Mutations in a minibinder designed against a Gracilibacillus thioredoxin

The target was a thiol reductase thioredoxin from Gracilibacillus, or possibly one domain of that protein.

Target sequence: MNEFGSIYYQEDLDHLIQNHTLSLLFVSQKNCSVCQSLLPLIKQVMQKYPMVKLGYIRADQFPSIAGIYSIFTAPAVLFFVEGKEYFRDVRFVPIQAFSEKVNKIYSHFY

The starting design was a 76-residue minibinder: SDFFGIDEAGLSPEEREAVRRLARKFRAMLRRKARRKMREHPGMSEEEAIRRLRRLYAAYIRASMRQVVREVRAAQ

The predicted pose of the binder on its target:
């Protein structure tokens, strides 16, 4: 089962992004009900794409993430292809458009 | 289905506008997903597709609406 692994340290984040063909990063925040309600919907979408590696960050527990990836609001969903950010969706993620972007990329690789 | 059961009583004009703007975005999102669902399930009405999707996304939409109201209030 493809599940989100929690990331607290830069080395683990770099490993997720650099060592996998496709990866997705979900960035949450303390006391974020939008994040809490969005996460299960994103998990449901990602069930169709088991080769995408999944990472989860609480920005309050990894403060440097904001400066490194220019993440200034939560939730944020960042999609990486071969170590480079390809797209991101923030705040009120348009889930159908998100899922279509993932499907298009995934189909090129698998 | 119209608004997502959001009570606009007690909202300022600015808060109502923000809620209505976000509601239009969510409605467009649900309509797009409903059209895909109808193509995958011939015979399903748009009304039934929207109803099922509204239930699935209810928590997310309500949380998002509450958040946009909080953001408008904090900007004052």
């Amino acid at each position: 089962m493809n599940e989100f692994g929690s990331i607290y340290y830069q080395e683990d984040l770099d490993h997720l992004i650099q060592n996998h063909t496709l990866s997705l990063l979900f960035v949450s925040q303390k006391n974020c009900s939008v994040c809490q309600s969005l996460l299960p919907l994103i998990k449901q979408v990602m069930q169709k794409y088991p080769m995408v590696k999944l990472g989860y960050i609480r920005a309050d527990q990894f403060p440097s993430i904001a400066g490194i990836y220019s993440i200034f609001t939560a939730p944020a969903v960042l999609f990486f292809v071969e170590g480079k950010e390809y797209f991101r969706d923030v705040r009120f993620v348009p889930i159908q458009a998100f899922s279509e972007k993932v499907n298009k990329i995934y189909s090129h690789f698998y | 289905s119209d608004f997502f059961g959001i009570d606009e009583a007690g909202l300022s004009p600015e808060e109502r506008e923000a809620v209505r703007r976000l509601a239009r975005k969510f409605r467009a999102m649900l309509r797009r997903k409903a059209r895909r669902k109808m193509r995958e399930h011939p015979g399903m009405s748009e009304e039934e597709a929207i109803r099922r999707l509204r239930r699935l996304y209810a928590a997310y939409i309500r949380a998002s609406m509450r958040q946009v109201v909080r953001e408008v209030r904090a900007a004052q």

The site on the target comprised a helical stretch from S33 to Q44, a loop from R91 to P94, and the helix that follows it, from I95 to E100. The binder faced this surface with its helices 1 and 2. All structures and binding effects described here came from computation, not from experiment.

1. The first candidate carried K33->E in helix 1, where the lysine had packed against target Q96 and hydrogen-bonded to it. With this mutation, the binder was expected to bind much more tightly, and it became the best design so far. E33 still lay against Q96 but now bonded to its backbone, probably because a carboxylate suits the exposed amide groups near the start of a helix. The surrounding contacts also shifted: binder K25 and F26 reached target F92, and binder R36 reached Q96. Binder M29 left target I95, and binder R32 lost both Q96 and its salt bridge to target E100.

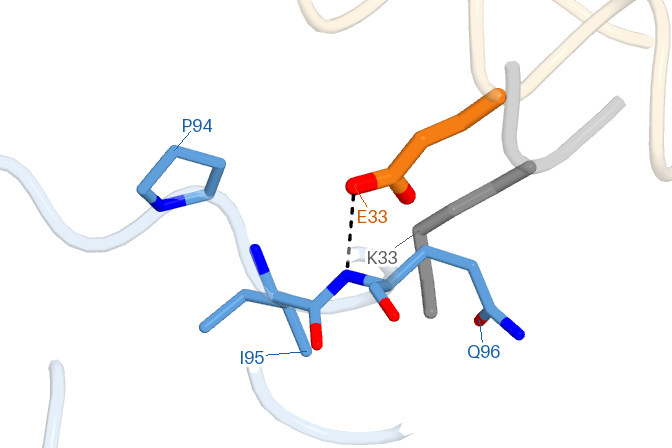
K33->E is shown beside target P94, I95 and Q96, with the old side chain in gray, the new one in orange and target residues in blue. The close-ups each come from a single predicted structure, whose polar contacts are dashed; the text counts only contacts that most of the models share.

2. E71->R reversed the charge of a helix 2 residue that had formed a salt bridge with target R91. The mutation was predicted to destabilize the complex strongly. The new arginine sat close to R91, so an attraction had presumably become a repulsion.

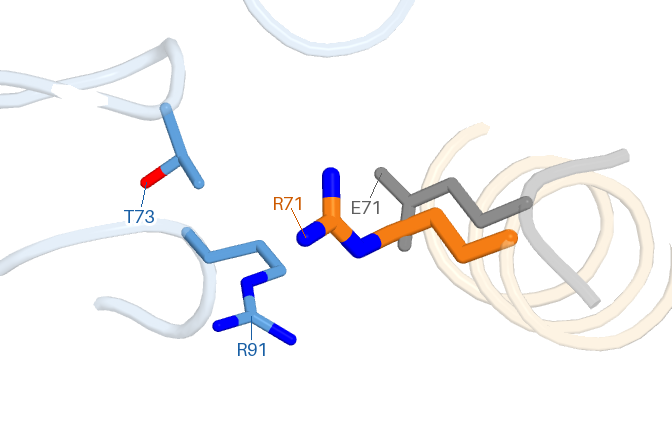
E71->R is shown with target T73 and R91.

3. Q67->W replaced a helix 2 glutamine that had rested on target V34. The predicted effect on binding was highly detrimental. No reliable binding pose emerged, so the contacts could not explain the result, although tryptophan may have been too bulky for this position.

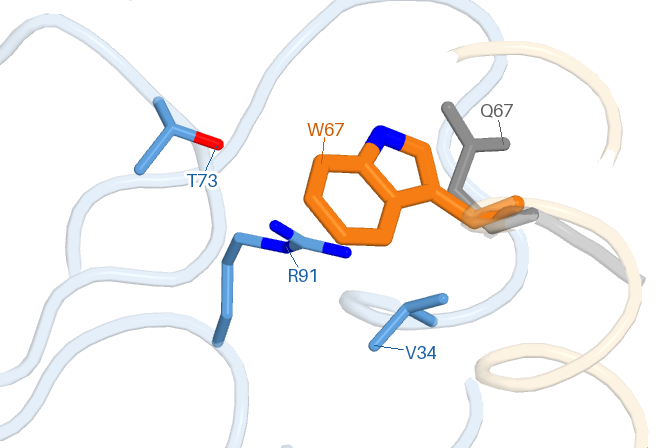
Q67->W is overlaid on the earlier design's pose, with target V34, T73 and R91.

4. L22->A shortened a helix 1 leucine that only grazed target F92. Compared with the best design so far, it produced roughly equivalent predicted binding and was not carried forward. The alanine made no consistent contact with the target, and some contacts elsewhere were exchanged for others. The leucine had apparently contributed little.

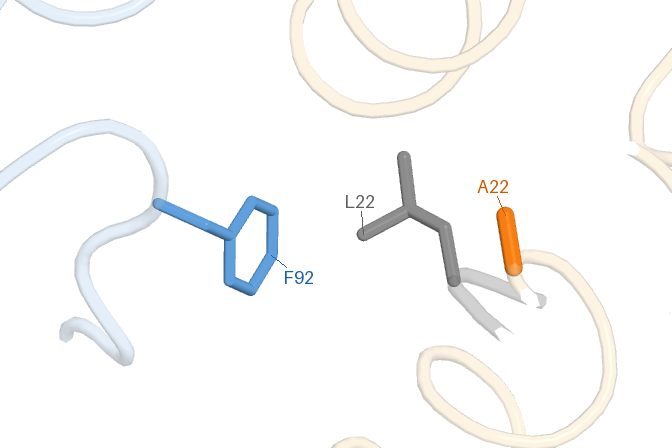
L22->A is shown with target F92.

5. Y57->N altered a helix 2 tyrosine that had packed against target L41 and I95. This candidate was expected to bind far less tightly. The asparagine scarcely reached either residue, which suggested that a short polar side chain could not cover this hydrophobic patch. An added hydrogen bond from binder E33 to the backbone of target A97 evidently did not compensate.

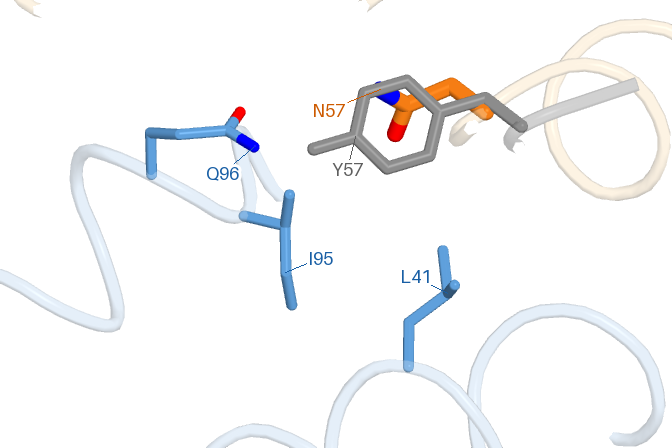
Y57->N is shown with target L41, I95 and Q96.

6. M29->I changed a helix 1 methionine that had lain across target F92 and P94. The computed outcome was a large destabilization of the complex. The isoleucine kept P94 but lost F92, which binder S64 now touched. Both side chains are hydrophobic, so the difference probably lay in shape, since isoleucine branches near the backbone and lacks methionine's flexible reach.

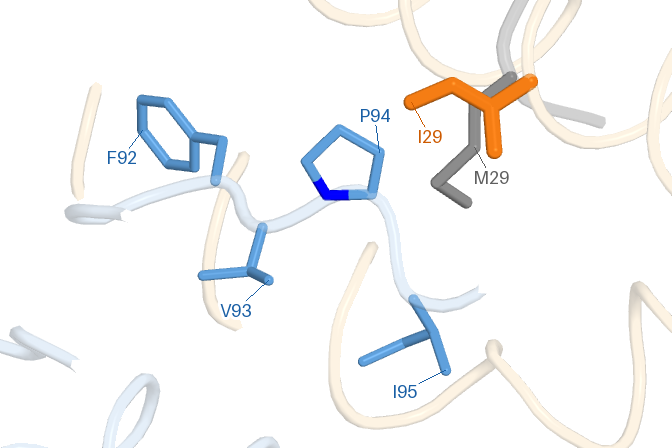
M29->I is shown with target F92, V93, P94 and I95.

7. Y60->F removed the hydroxyl from a helix 2 tyrosine that had packed against target V34, S37, L38 and L41 and hydrogen-bonded to the backbone of R91 and V93. The modelled effect on binding was strongly detrimental. The ring kept its packing partners and added F92 and V93, but the hydrogen bonds were gone. Binder S64 and Q67 also replaced K25 and F26 against target F92. The hydroxyl therefore seemed to anchor the binder to the loop in a way that extra packing could not.

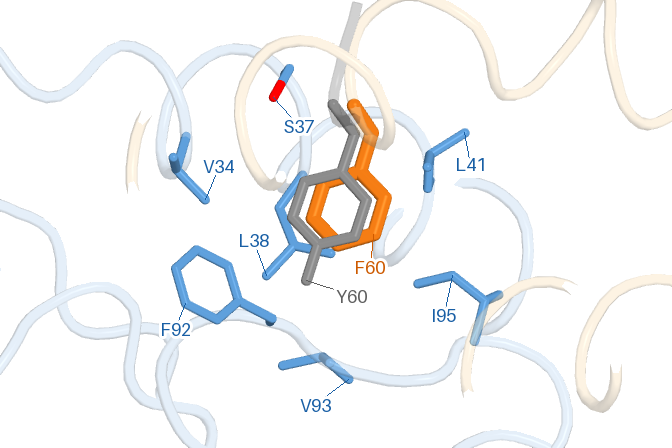
Y60->F is shown with target V34, S37, L38, L41, F92, V93 and I95.

8. F26->M replaced a helix 1 ring that had packed against target F92. It produced looser predicted binding than the best design so far. The methionine still touched F92, but binder K25 no longer did, and binder E33 and R36 gained contacts around target P94 and A97. A flexible chain may have matched the face of F92 less well than another aromatic ring.

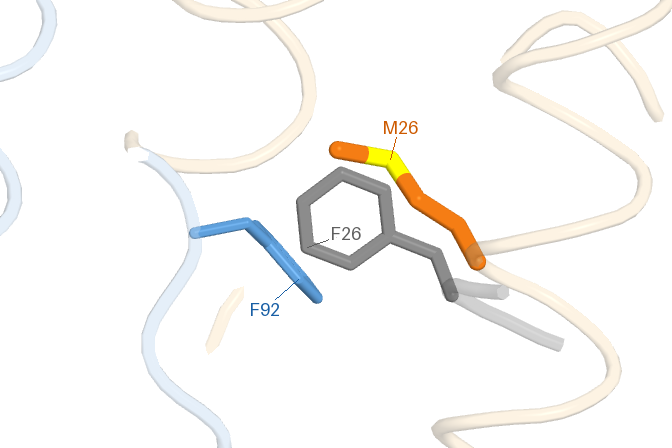
F26->M is shown with target F92.

9. K25->M removed the charge from a neighboring helix 1 residue that also lay against target F92. The binder was expected to bind less tightly as a result. M25 kept that contact, and binder M29 and Y60 gained target I95. However, binder F26 lost F92, binder R36 lost target Q96, and binder E33 lost its bond to the Q96 backbone. The cost may have come from this wider rearrangement.

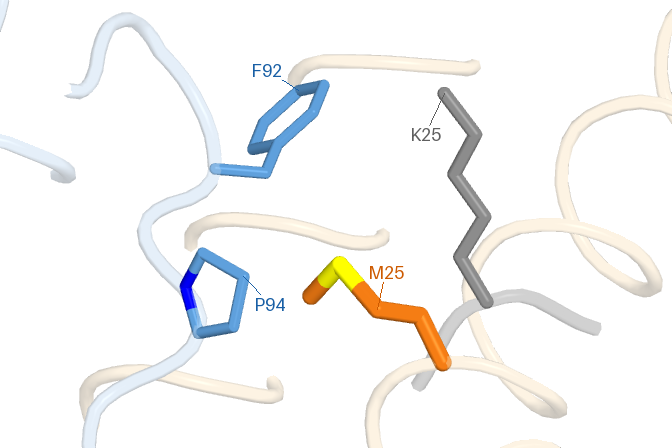
K25->M is shown with target F92 and P94.

10. E71->Y placed a neutral aromatic residue where the glutamate had paired with target R91. It was predicted to destabilize the complex greatly. The tyrosine packed against R91 and hydrogen-bonded to it, but the salt bridge was lost, as was the contact of binder K25 with target F92. Together with E71->R, this pointed to the negative charge as the important feature.

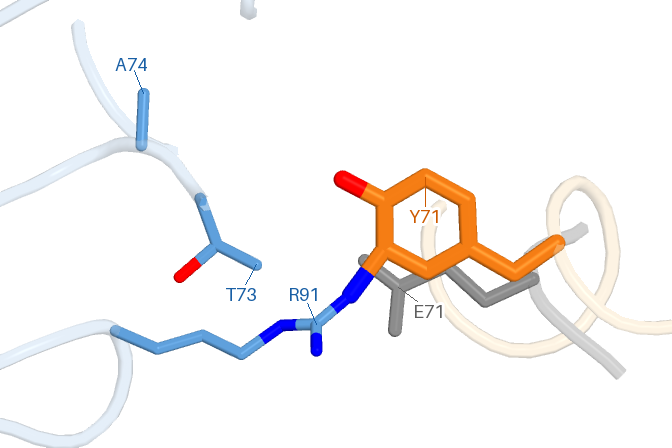
E71->Y is shown with target T73, A74 and R91.

11. L56->F enlarged a helix 2 leucine that had packed against target L41. The predicted effect on binding was highly favorable, and this candidate, carrying K33->E + L56->F, became the best design so far. The phenylalanine reached both L41 and I95, and the adjacent binder Y57 gained a hydrogen bond to the I95 backbone. The larger ring probably covered the hydrophobic surface between the target's helices more completely.

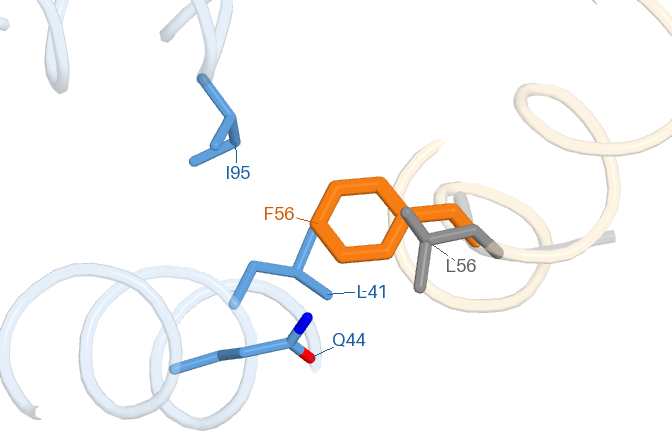
L56->F is shown with target L41, Q44 and I95.

12. F26->K put a positive charge in place of the ring that packed against target F92. Relative to the best design so far, it gave much looser predicted binding. The candidate could not be placed on the target with confidence, so its contacts were unknown. Lysine was plausibly a poor substitute at a nonpolar contact.

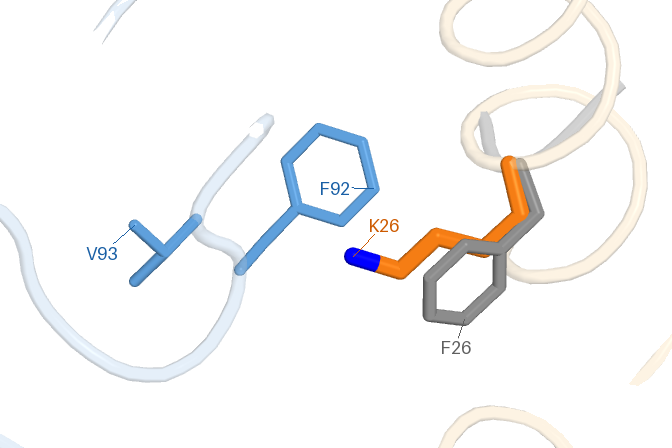
F26->K is overlaid on the earlier design's pose, with target F92 and V93.

13. Y60->N substituted a small amide for the tyrosine that had packed along the target helix from V34 to L41 and bonded to the backbone of R91 and V93. Binding was expected to be far weaker. Here too the pose was uncertain and gave no contacts to interpret. Read alongside Y60->F, the result suggested that the position needed a polar group held at the end of a large ring.

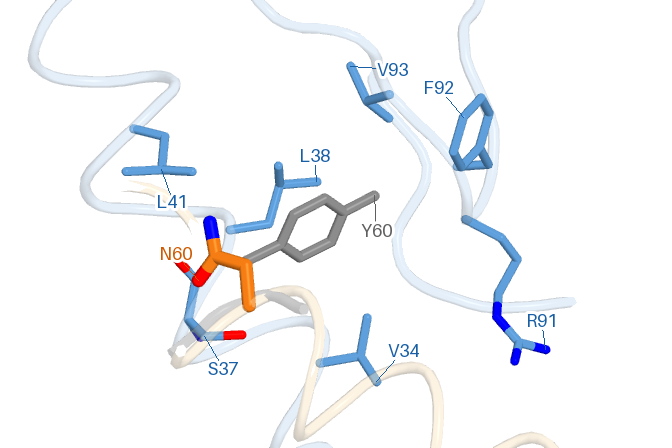
Y60->N is overlaid on the earlier design's pose, with target V34, S37, L38, L41, R91, F92 and V93.

14. A63->S added a hydroxyl to a helix 2 alanine that sat against target S33 and V34. The predicted stability of the complex was essentially unchanged, and the alanine was kept. The serine preserved both contacts and formed a hydrogen bond with target S37. That bond may only have repaid the cost of removing water from the hydroxyl.

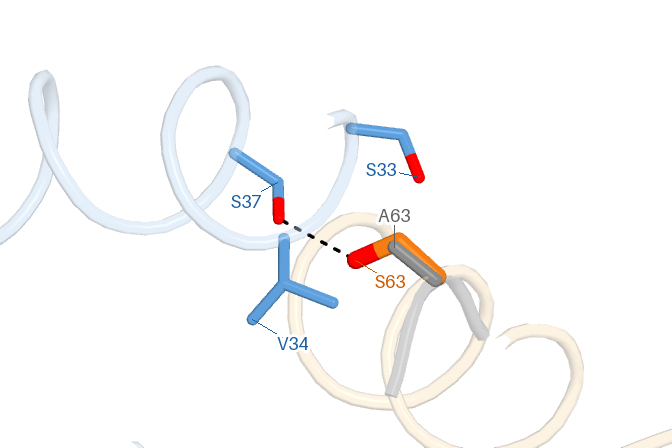
A63->S is shown with target S33, V34 and S37.

15. F26->R exchanged the ring facing target F92 for a long, charged side chain. The computed effect on binding was severely detrimental. The arginine packed against F92, but binder K25 lost its contact there, so simply reaching F92 appeared insufficient. The substitutions at position 26 were consistent with a preference for an aromatic ring, with positive charge tolerated least.

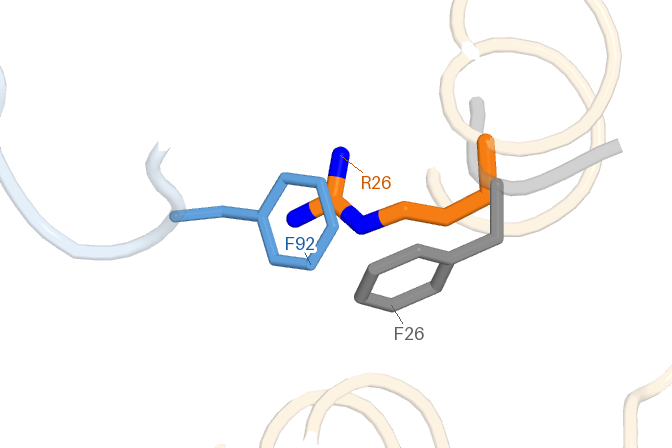
F26->R is shown with target F92.

16. R36->I replaced a helix 1 arginine that had packed against target Q96 and formed a salt bridge with E100. Predicted binding was about equivalent to that of the best design so far, and the mutation was not adopted. The isoleucine retained Q96 and gave up the salt bridge. That ion pair evidently added little, perhaps because it was exposed to water at the rim of the interface.

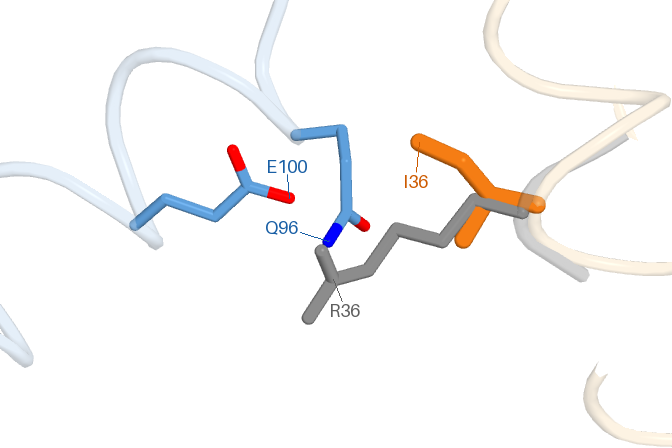
R36->I is shown with target Q96 and E100.

The best design overall was candidate 11, with K33->E + L56->F. Its modelled interface was well defined, and it was predicted to bind far more tightly than the starting design.

Final sequence: SDFFGIDEAGLSPEEREAVRRLARKFRAMLRREARRKMREHPGMSEEEAIRRLRRFYAAYIRASMRQVVREVRAAQ

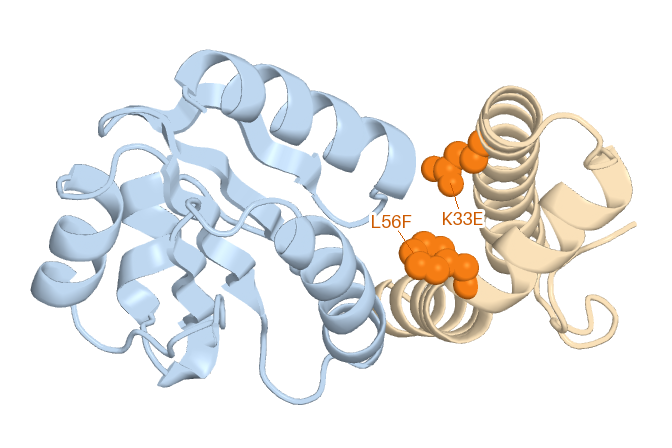
The whole final complex is shown with the target in pale blue, the binder in pale orange and the side chains changed by K33->E + L56->F as orange spheres.

For this target, the predictions favored an aromatic core with a few well-placed polar anchors. On binder helix 2, F56 and Y57 covered target L41 and I95, while Y60 supplied both a ring against V34, S37, L38 and L41 and a hydroxyl for the loop backbone. On helix 1, the aromatic F26 and the flexible M29 were preferred against target F92, with lysine ahead of methionine at position 25. Glutamate was favored at binder position 33, facing the backbone of target I95 and Q96, and at position 71, opposite target R91.

The predictions argued against small polar residues at binder positions 57 and 60, loss of the Y60 hydroxyl, positive charge at 26, isoleucine at 29, tryptophan at 67 and loss of the negative charge at 71. Positions 22, 36 and 63 tolerated the substitutions tried. A new hydrogen bond or salt bridge did not by itself imply a predicted gain, as its value depended on where in the interface it lay.